User: What surface of the target, a bacterial Cupin 2 conserved barrel domain-containing protein, does this nanobody cover?
Target: MEENYQPPQQVEKGPGMTWRRHESGDFIDWHIAPRKQYLITLSGQVEIGLGDGTVFTLGAGDAMLAEDLTGQGHTTKAVGPEPRISVAIPVE
Starting nanobody: QVKLEESGGGSVQAGGSLRLSCAASGHTFDNFAMGWFRQVPGKEREGVARIRSESGRTWYADSVRDRFTISQDNAKNTVYLQMNSLKLEDTAIYYCTLFVEDLSIGGEPATVWGQGTQVTVSS

In silico complex, binder last:
Amino acid sequence: MEENYQPPQQVEKGPGMTWRRHESGDFIDWHIAPRKQYLITLSGQVEIGLGDGTVFTLGAGDAMLAEDLTGQGHTTKAVGPEPRISVAIPVE
Amino acid sequence: QVKLEESGGGSVQAGGSLRLSCAASGHTFDNFAMGWFRQVPGKEREGVARIRSESGRTWYADSVRDRFTISQDNAKNTVYLQMNSLKLEDTAIYYCTLFVEDLSIGGEPATVWGQGTQVTVSS
């Protein structure tokens, strides 16, 4: 048997994971990512606003890789009838 | 309870210089960034410059690159924006900003905004 399967890199405790809850309408004005991290929406919806005027929406099952460690950053607004539940998972 | 104290705004003729200051107080921060946004009435806020405290890494908007310089005094939690070769289009309200990560709740991001300082450039 020639099995050298390696599970995904984060199969044990990593640098941490945070759980976040934002009520619908909660708004975080222009901010940057504190570190490179995945932001995964578990429920609810969020609008992400970018410096060029682009706005896009993430819902349950959507993931975003936050990499804007400098610059203008982005805005974040929880939308829809349900609270946004999300997790942040550091990459580095 | 974080407080930003801004100073240094005012009026100047085109081609002149101003230096903005912003001091943060209230908490000790390990991983934070400070900088400035500006706003012309009726328009959206525009990022101007930012500096990360731990690395000293800077960023500038293209419209101010090579004319503005951001720097920090780590001992005083203070940042400075040296604005040289000012142009009419630099007229705006300048807001000091402090980005913090609240590690007590898993790194929830927050931005603290100053009250704003008017910069007016005339010909």

Model: It covers strand residues around T18 to H22 and two loop stretches, D29 to R35 and L69 to Q72. Both chains are numbered sequentially, without an antibody numbering scheme. Every structure and outcome here is computed, with nothing measured.

User: How does the nanobody fare with W59L, F99E and G106N together?

Model: W59 in CDR2 rests on target T70 and G71. In CDR3, F99 lies against target H31, I32 and P34, and the G106 backbone hydrogen-bonds to target T18. The mutant comes out behind the start in the prediction, with no reliable pose. Burying a charge at 99 may be costly, but the mutations cannot be separated.

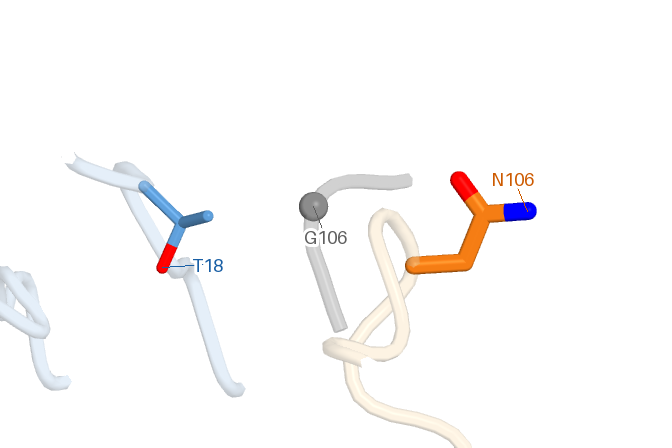
G106N near target T18, overlaid on the earlier pose, with the old side chain gray, the new orange and target residues blue. Each close-up shows one of several predicted models, with close polar atoms joined by dashes; the text follows the consensus of the predictions, so the two can differ.

User: What about R52L, F99H and E101D?

Model: Besides F99, this changes R52 in CDR2, which hydrogen-bonds to the target's L69 backbone, and E101 in CDR3, which touches target P34 and forms a salt bridge with R35. The prediction puts it behind, without a trustworthy placement. Leucine cannot make arginine's side-chain bond, and aspartate may reach R35 less easily.

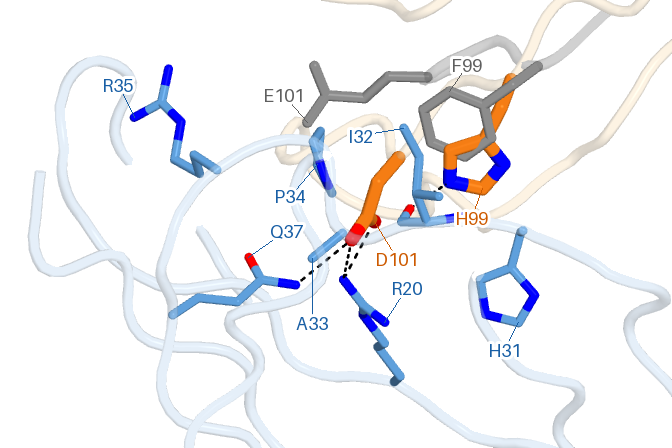
F99H and E101D beside target H31 to R35.

User: And R57S with E101V?

Model: R57 in CDR2 leans on target T70, while E101 pairs with target R35. This pair comes out behind, and its pose is uncertain. Both side chains get shorter and lose their charge, plausibly weakening two contacts at once.

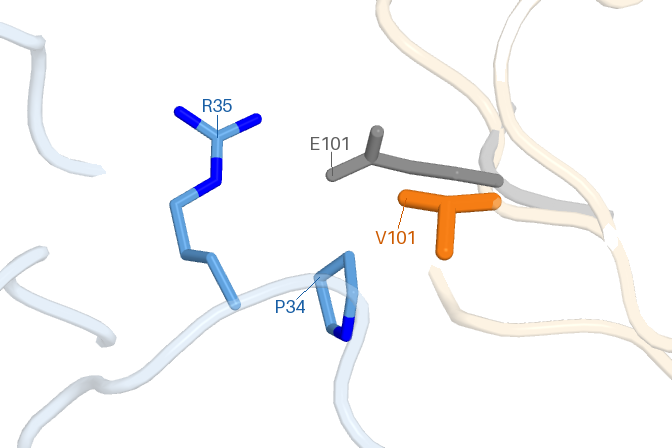
E101V near target P34 and R35.

User: What does F99H do with T111L?

Model: F99 covers the target's H31, I32 and P34, and T111 in CDR3 hydrogen-bonds to its W30 backbone. The mutant falls behind, with no dependable pose. Histidine is more polar than phenylalanine and leucine lacks threonine's hydroxyl, so either could contribute.

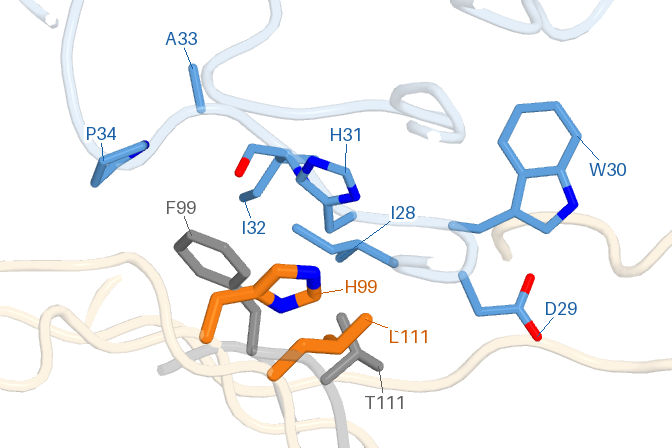
F99H and T111L along target I28 to P34.

User: Suppose we combine R52Y, F99W and P109S?

Model: R52 bonds to the target's L69 backbone, while F99 and CDR3's P109 both touch target H31. The combination comes out behind and has no convincing placement. Tryptophan might crowd the site, or serine might loosen a loop that proline stiffens.

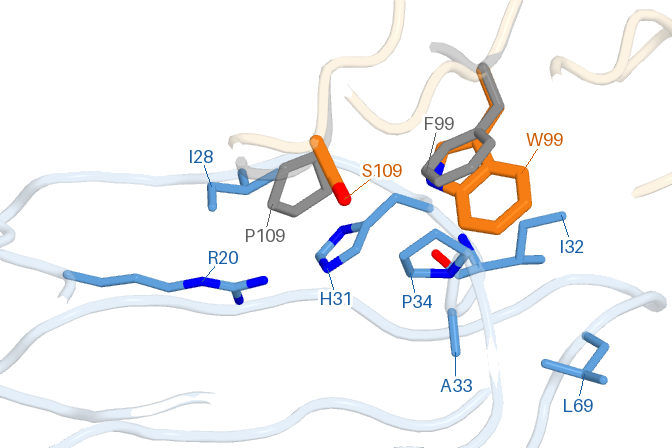
F99W and P109S overlaid on the earlier pose, near target H31, I32 and P34.

User: How about R57W, F99R and G107A?

Model: R57 touches target T70, F99 sits on the patch around target I32, and the G107 backbone in CDR3 bonds to target R20. The prediction places this behind, with the pose unresolved. Arginine may suit that largely nonpolar patch poorly, though the other mutations could also matter.

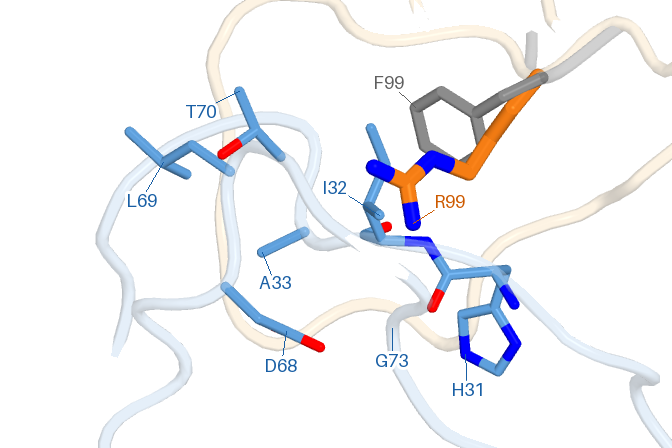
F99R overlaid on the earlier pose, near target H31, I32 and L69.

User: What happens with I105Q alone?

Model: I105 in CDR3 has no lasting contact with the target. The mutant comes out ahead in the prediction and becomes the running best. Glutamine makes no stable contact either, so the interface offers no explanation. A polar side chain may simply suit an exposed position.

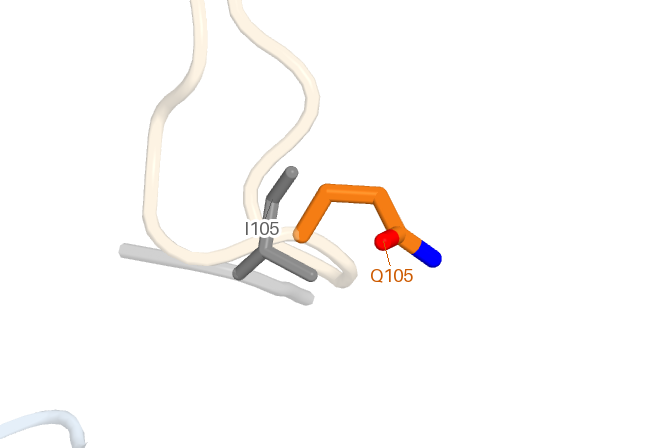
I105Q, with no target residue close enough to draw.

User: With Q105 kept, what about N31R and E108M?

Model: N31 in CDR1 now only grazes target P34 and R35. E108 in CDR3 lies against target R20, forms a salt bridge with it and hydrogen-bonds to H22. The mutant lands behind the running best. R31 bonds to the target's P34 backbone but brings positive charge near R35, while M108 touches target R20 and H22 without the polar bonds. Less favorable electrostatics is a plausible cause.

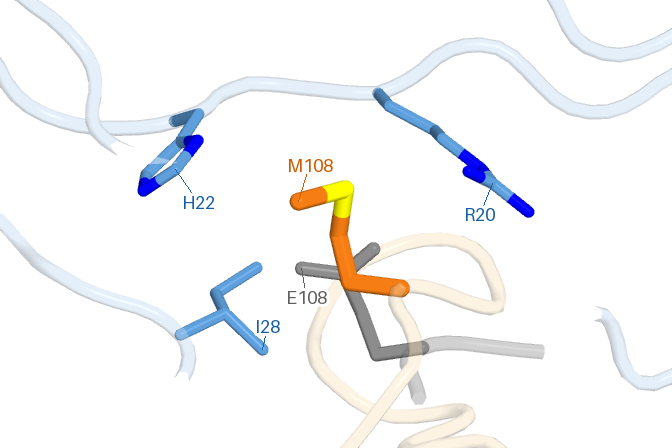
E108M beside target R20, H22 and I28.

User: And three tryptophans, R50W, R52W and E101W?

Model: R50 in CDR2 touches target I32 and bonds to the G71 and Q72 backbones. R52 bonds to target L69, and E101 meets target P34 and R35. This comes out behind. The rings gather on target I32 to P34, and W101 bonds to the I32 backbone, but the arginines' bonds and the salt bridge vanish. R57, F99 and E108 also lose packing. Bulk apparently cannot replace those polar links.

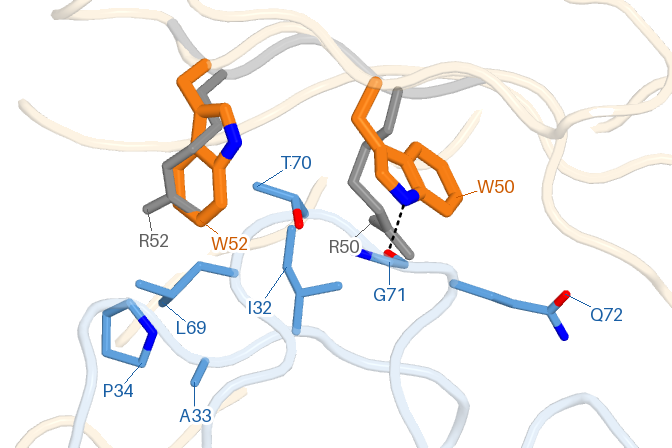
R50W and R52W by target I32 to P34 and L69 to Q72.

User: What of W59F with G106S?

Model: Here W59 rests on target G71 and Q72, and G106 just brushes target T18. The prediction leaves the mutant far behind, with no credible pose. The smaller ring may cover too little, or the loop may need glycine's flexibility.

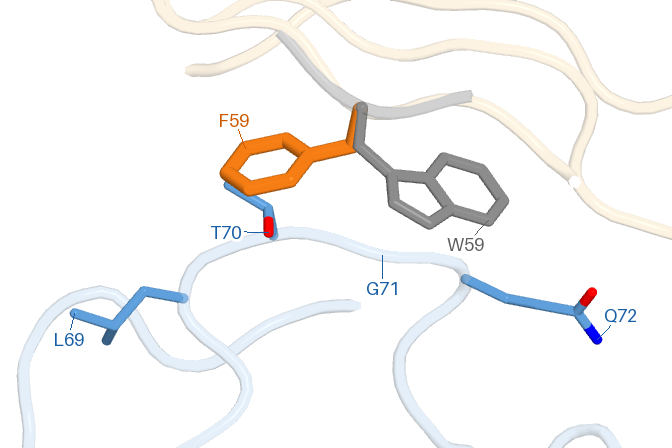
W59F overlaid on the earlier pose, beside target L69 to Q72.

User: How do F32Y, V100Y and A110R fare?

Model: F32 in CDR1 and V100 and A110 in CDR3 all lack steady target contacts. Together the mutations come out ahead, and all three enter the running best. The new residues also make no lasting contact. E108 shifts its packing from target R20 to H22, and framework R45 loses its salt bridge to target D29. These changes do not explain the gain, and no single mutation can take credit.

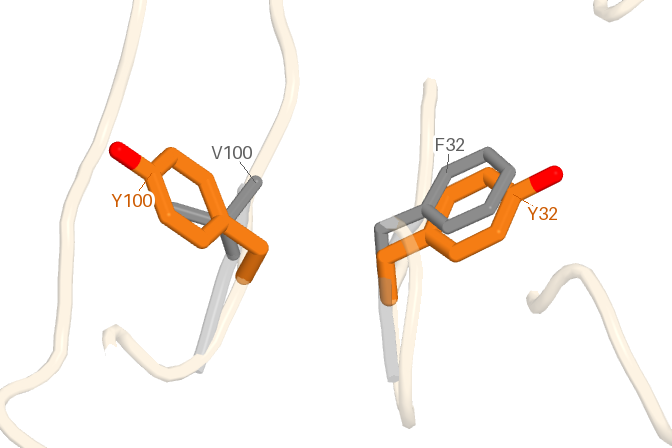
F32Y and V100Y, with no target residue near enough to show.

User: What does F99L do on that background?

Model: F99 now spans target H31, I32, A33 and P34. The mutant comes out far behind in the prediction. Leucine reaches only H31 and I32. Nanobody N31 loses its bond to target P34 and R52 its packing on target T70, though R45 regains its salt bridge. Reduced coverage of the loop may be the cost in this setting.

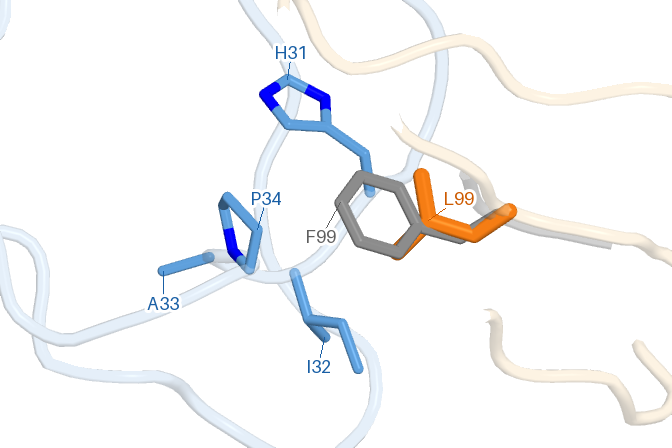
F99L against target H31 to P34.

User: And L103E?

Model: L103 in CDR3 makes no persistent target contact. The mutant comes out about level, so the running best stands. Glutamate makes none either, and the R45 bridge to target D29 returns without evident benefit.

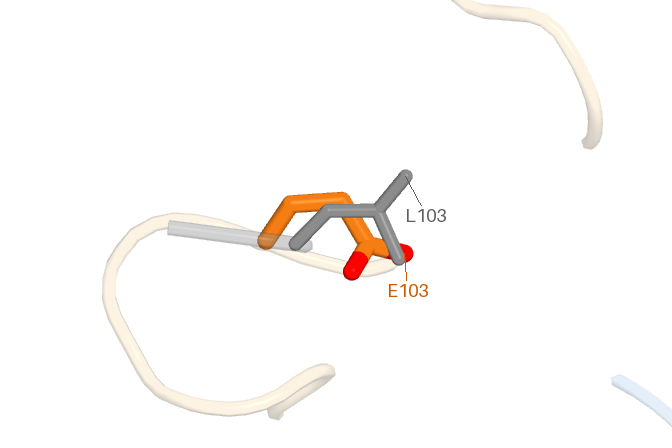
L103E, with no target residue within drawing range.

User: What about E54D together with F99L?

Model: E54 in CDR2 has no steady contact, while F99 covers target H31 to P34. In the prediction this pair comes out far ahead and becomes the running best. L99 again touches only target H31 and I32, but nanobody Y32 now bonds to the target's I32 backbone and lies against I32 and A33. The N31 bond and R52 packing are lost again, as is P109's contact with target I28.

Since F99L alone falls far behind, E54D makes the difference alongside leucine, despite having no stable contact itself. It may help Y32 settle onto surface that the smaller residue vacates. E54D alone is untested.

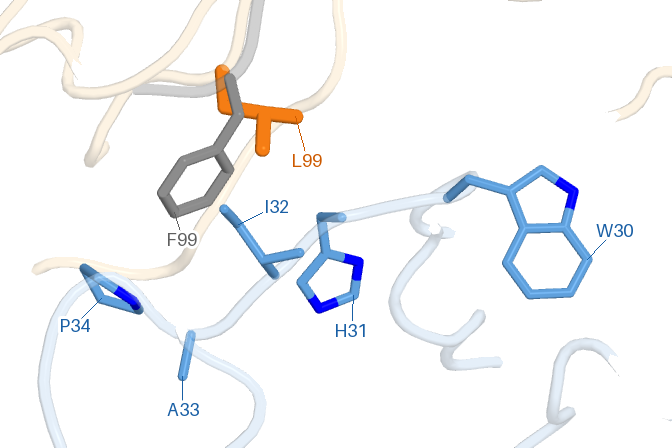
F99L, from the mutant also carrying E54D, beside target W30 to P34.

User: From there, what does L99G do?

Model: L99 packs against target H31 and I32. The mutant drops far behind, and no reliable pose remains. Removing the side chain probably leaves a gap at the center of the interface and loosens CDR3.

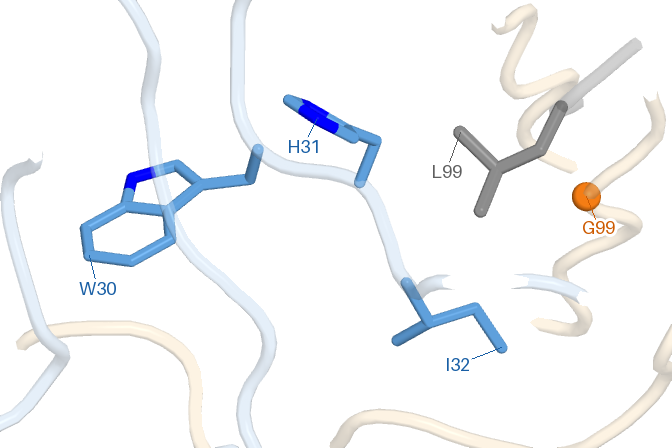
L99G near target W30, H31 and I32.

User: And E108G?

Model: E108 hydrogen-bonds to target H22 and touches H22 and I28. The prediction has the mutant roughly even with the running best, and it is not kept. G108 merely skims target R20. G106 and G107 trade their backbone bonds to target T18 and R20 for bonds to R21 and H22, a shift that may compensate for the missing side chain.

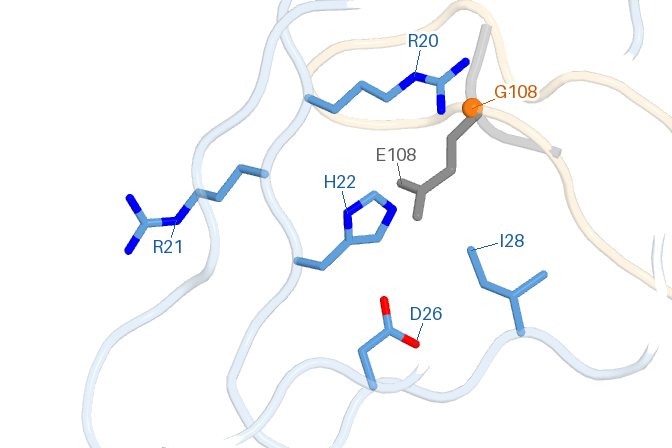
E108G near target R20, R21, H22 and I28.

User: Which design is best overall, and what does this target want?

Model: The best carries F32Y, E54D, F99L, V100Y, I105Q and A110R. It comes out far ahead of the start, with a confidently predicted interface.
Final nanobody: QVKLEESGGGSVQAGGSLRLSCAASGHTFDNYAMGWFRQVPGKEREGVARIRSDSGRTWYADSVRDRFTISQDNAKNTVYLQMNSLKLEDTAIYYCTLLYEDLSQGGEPRTVWGQGTQVTVSS

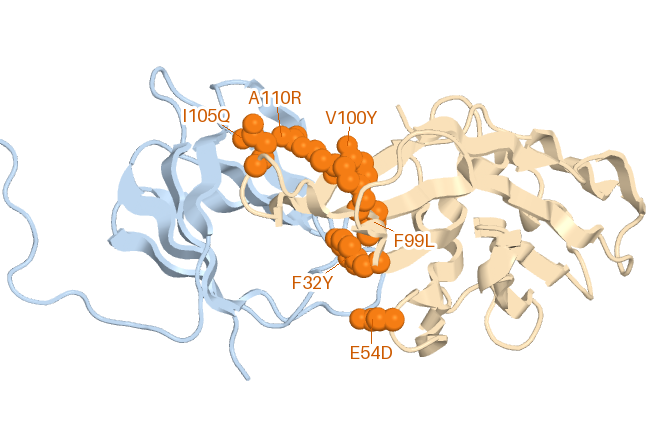
The final complex, with the target pale blue, the nanobody pale orange and the changed side chains as orange spheres.

The predictions favor hydrophobic cover of target H31 to P34, from either F99 or, better, L99 accompanied by D54 and Y32. They favor keeping nanobody R50 and R52 for bonds to the target's backbone, R57 and W59 against its T70 to Q72 loop, and acidic E101 opposite its R35. Glycines 106 and 107 bond to the target's strand, while F37, T111 and W113 hold the area around its D29 and W30. Support for keeping these comes from contacts and combined mutations, so individual importance is uncertain.

Position 103 tolerates glutamate, 108 tolerates glycine, and glutamine is favored at 105. The predictions argue against glycine at 99 and, less directly, against charge there, positive charge near target R35, and trading polar links for bulky rings.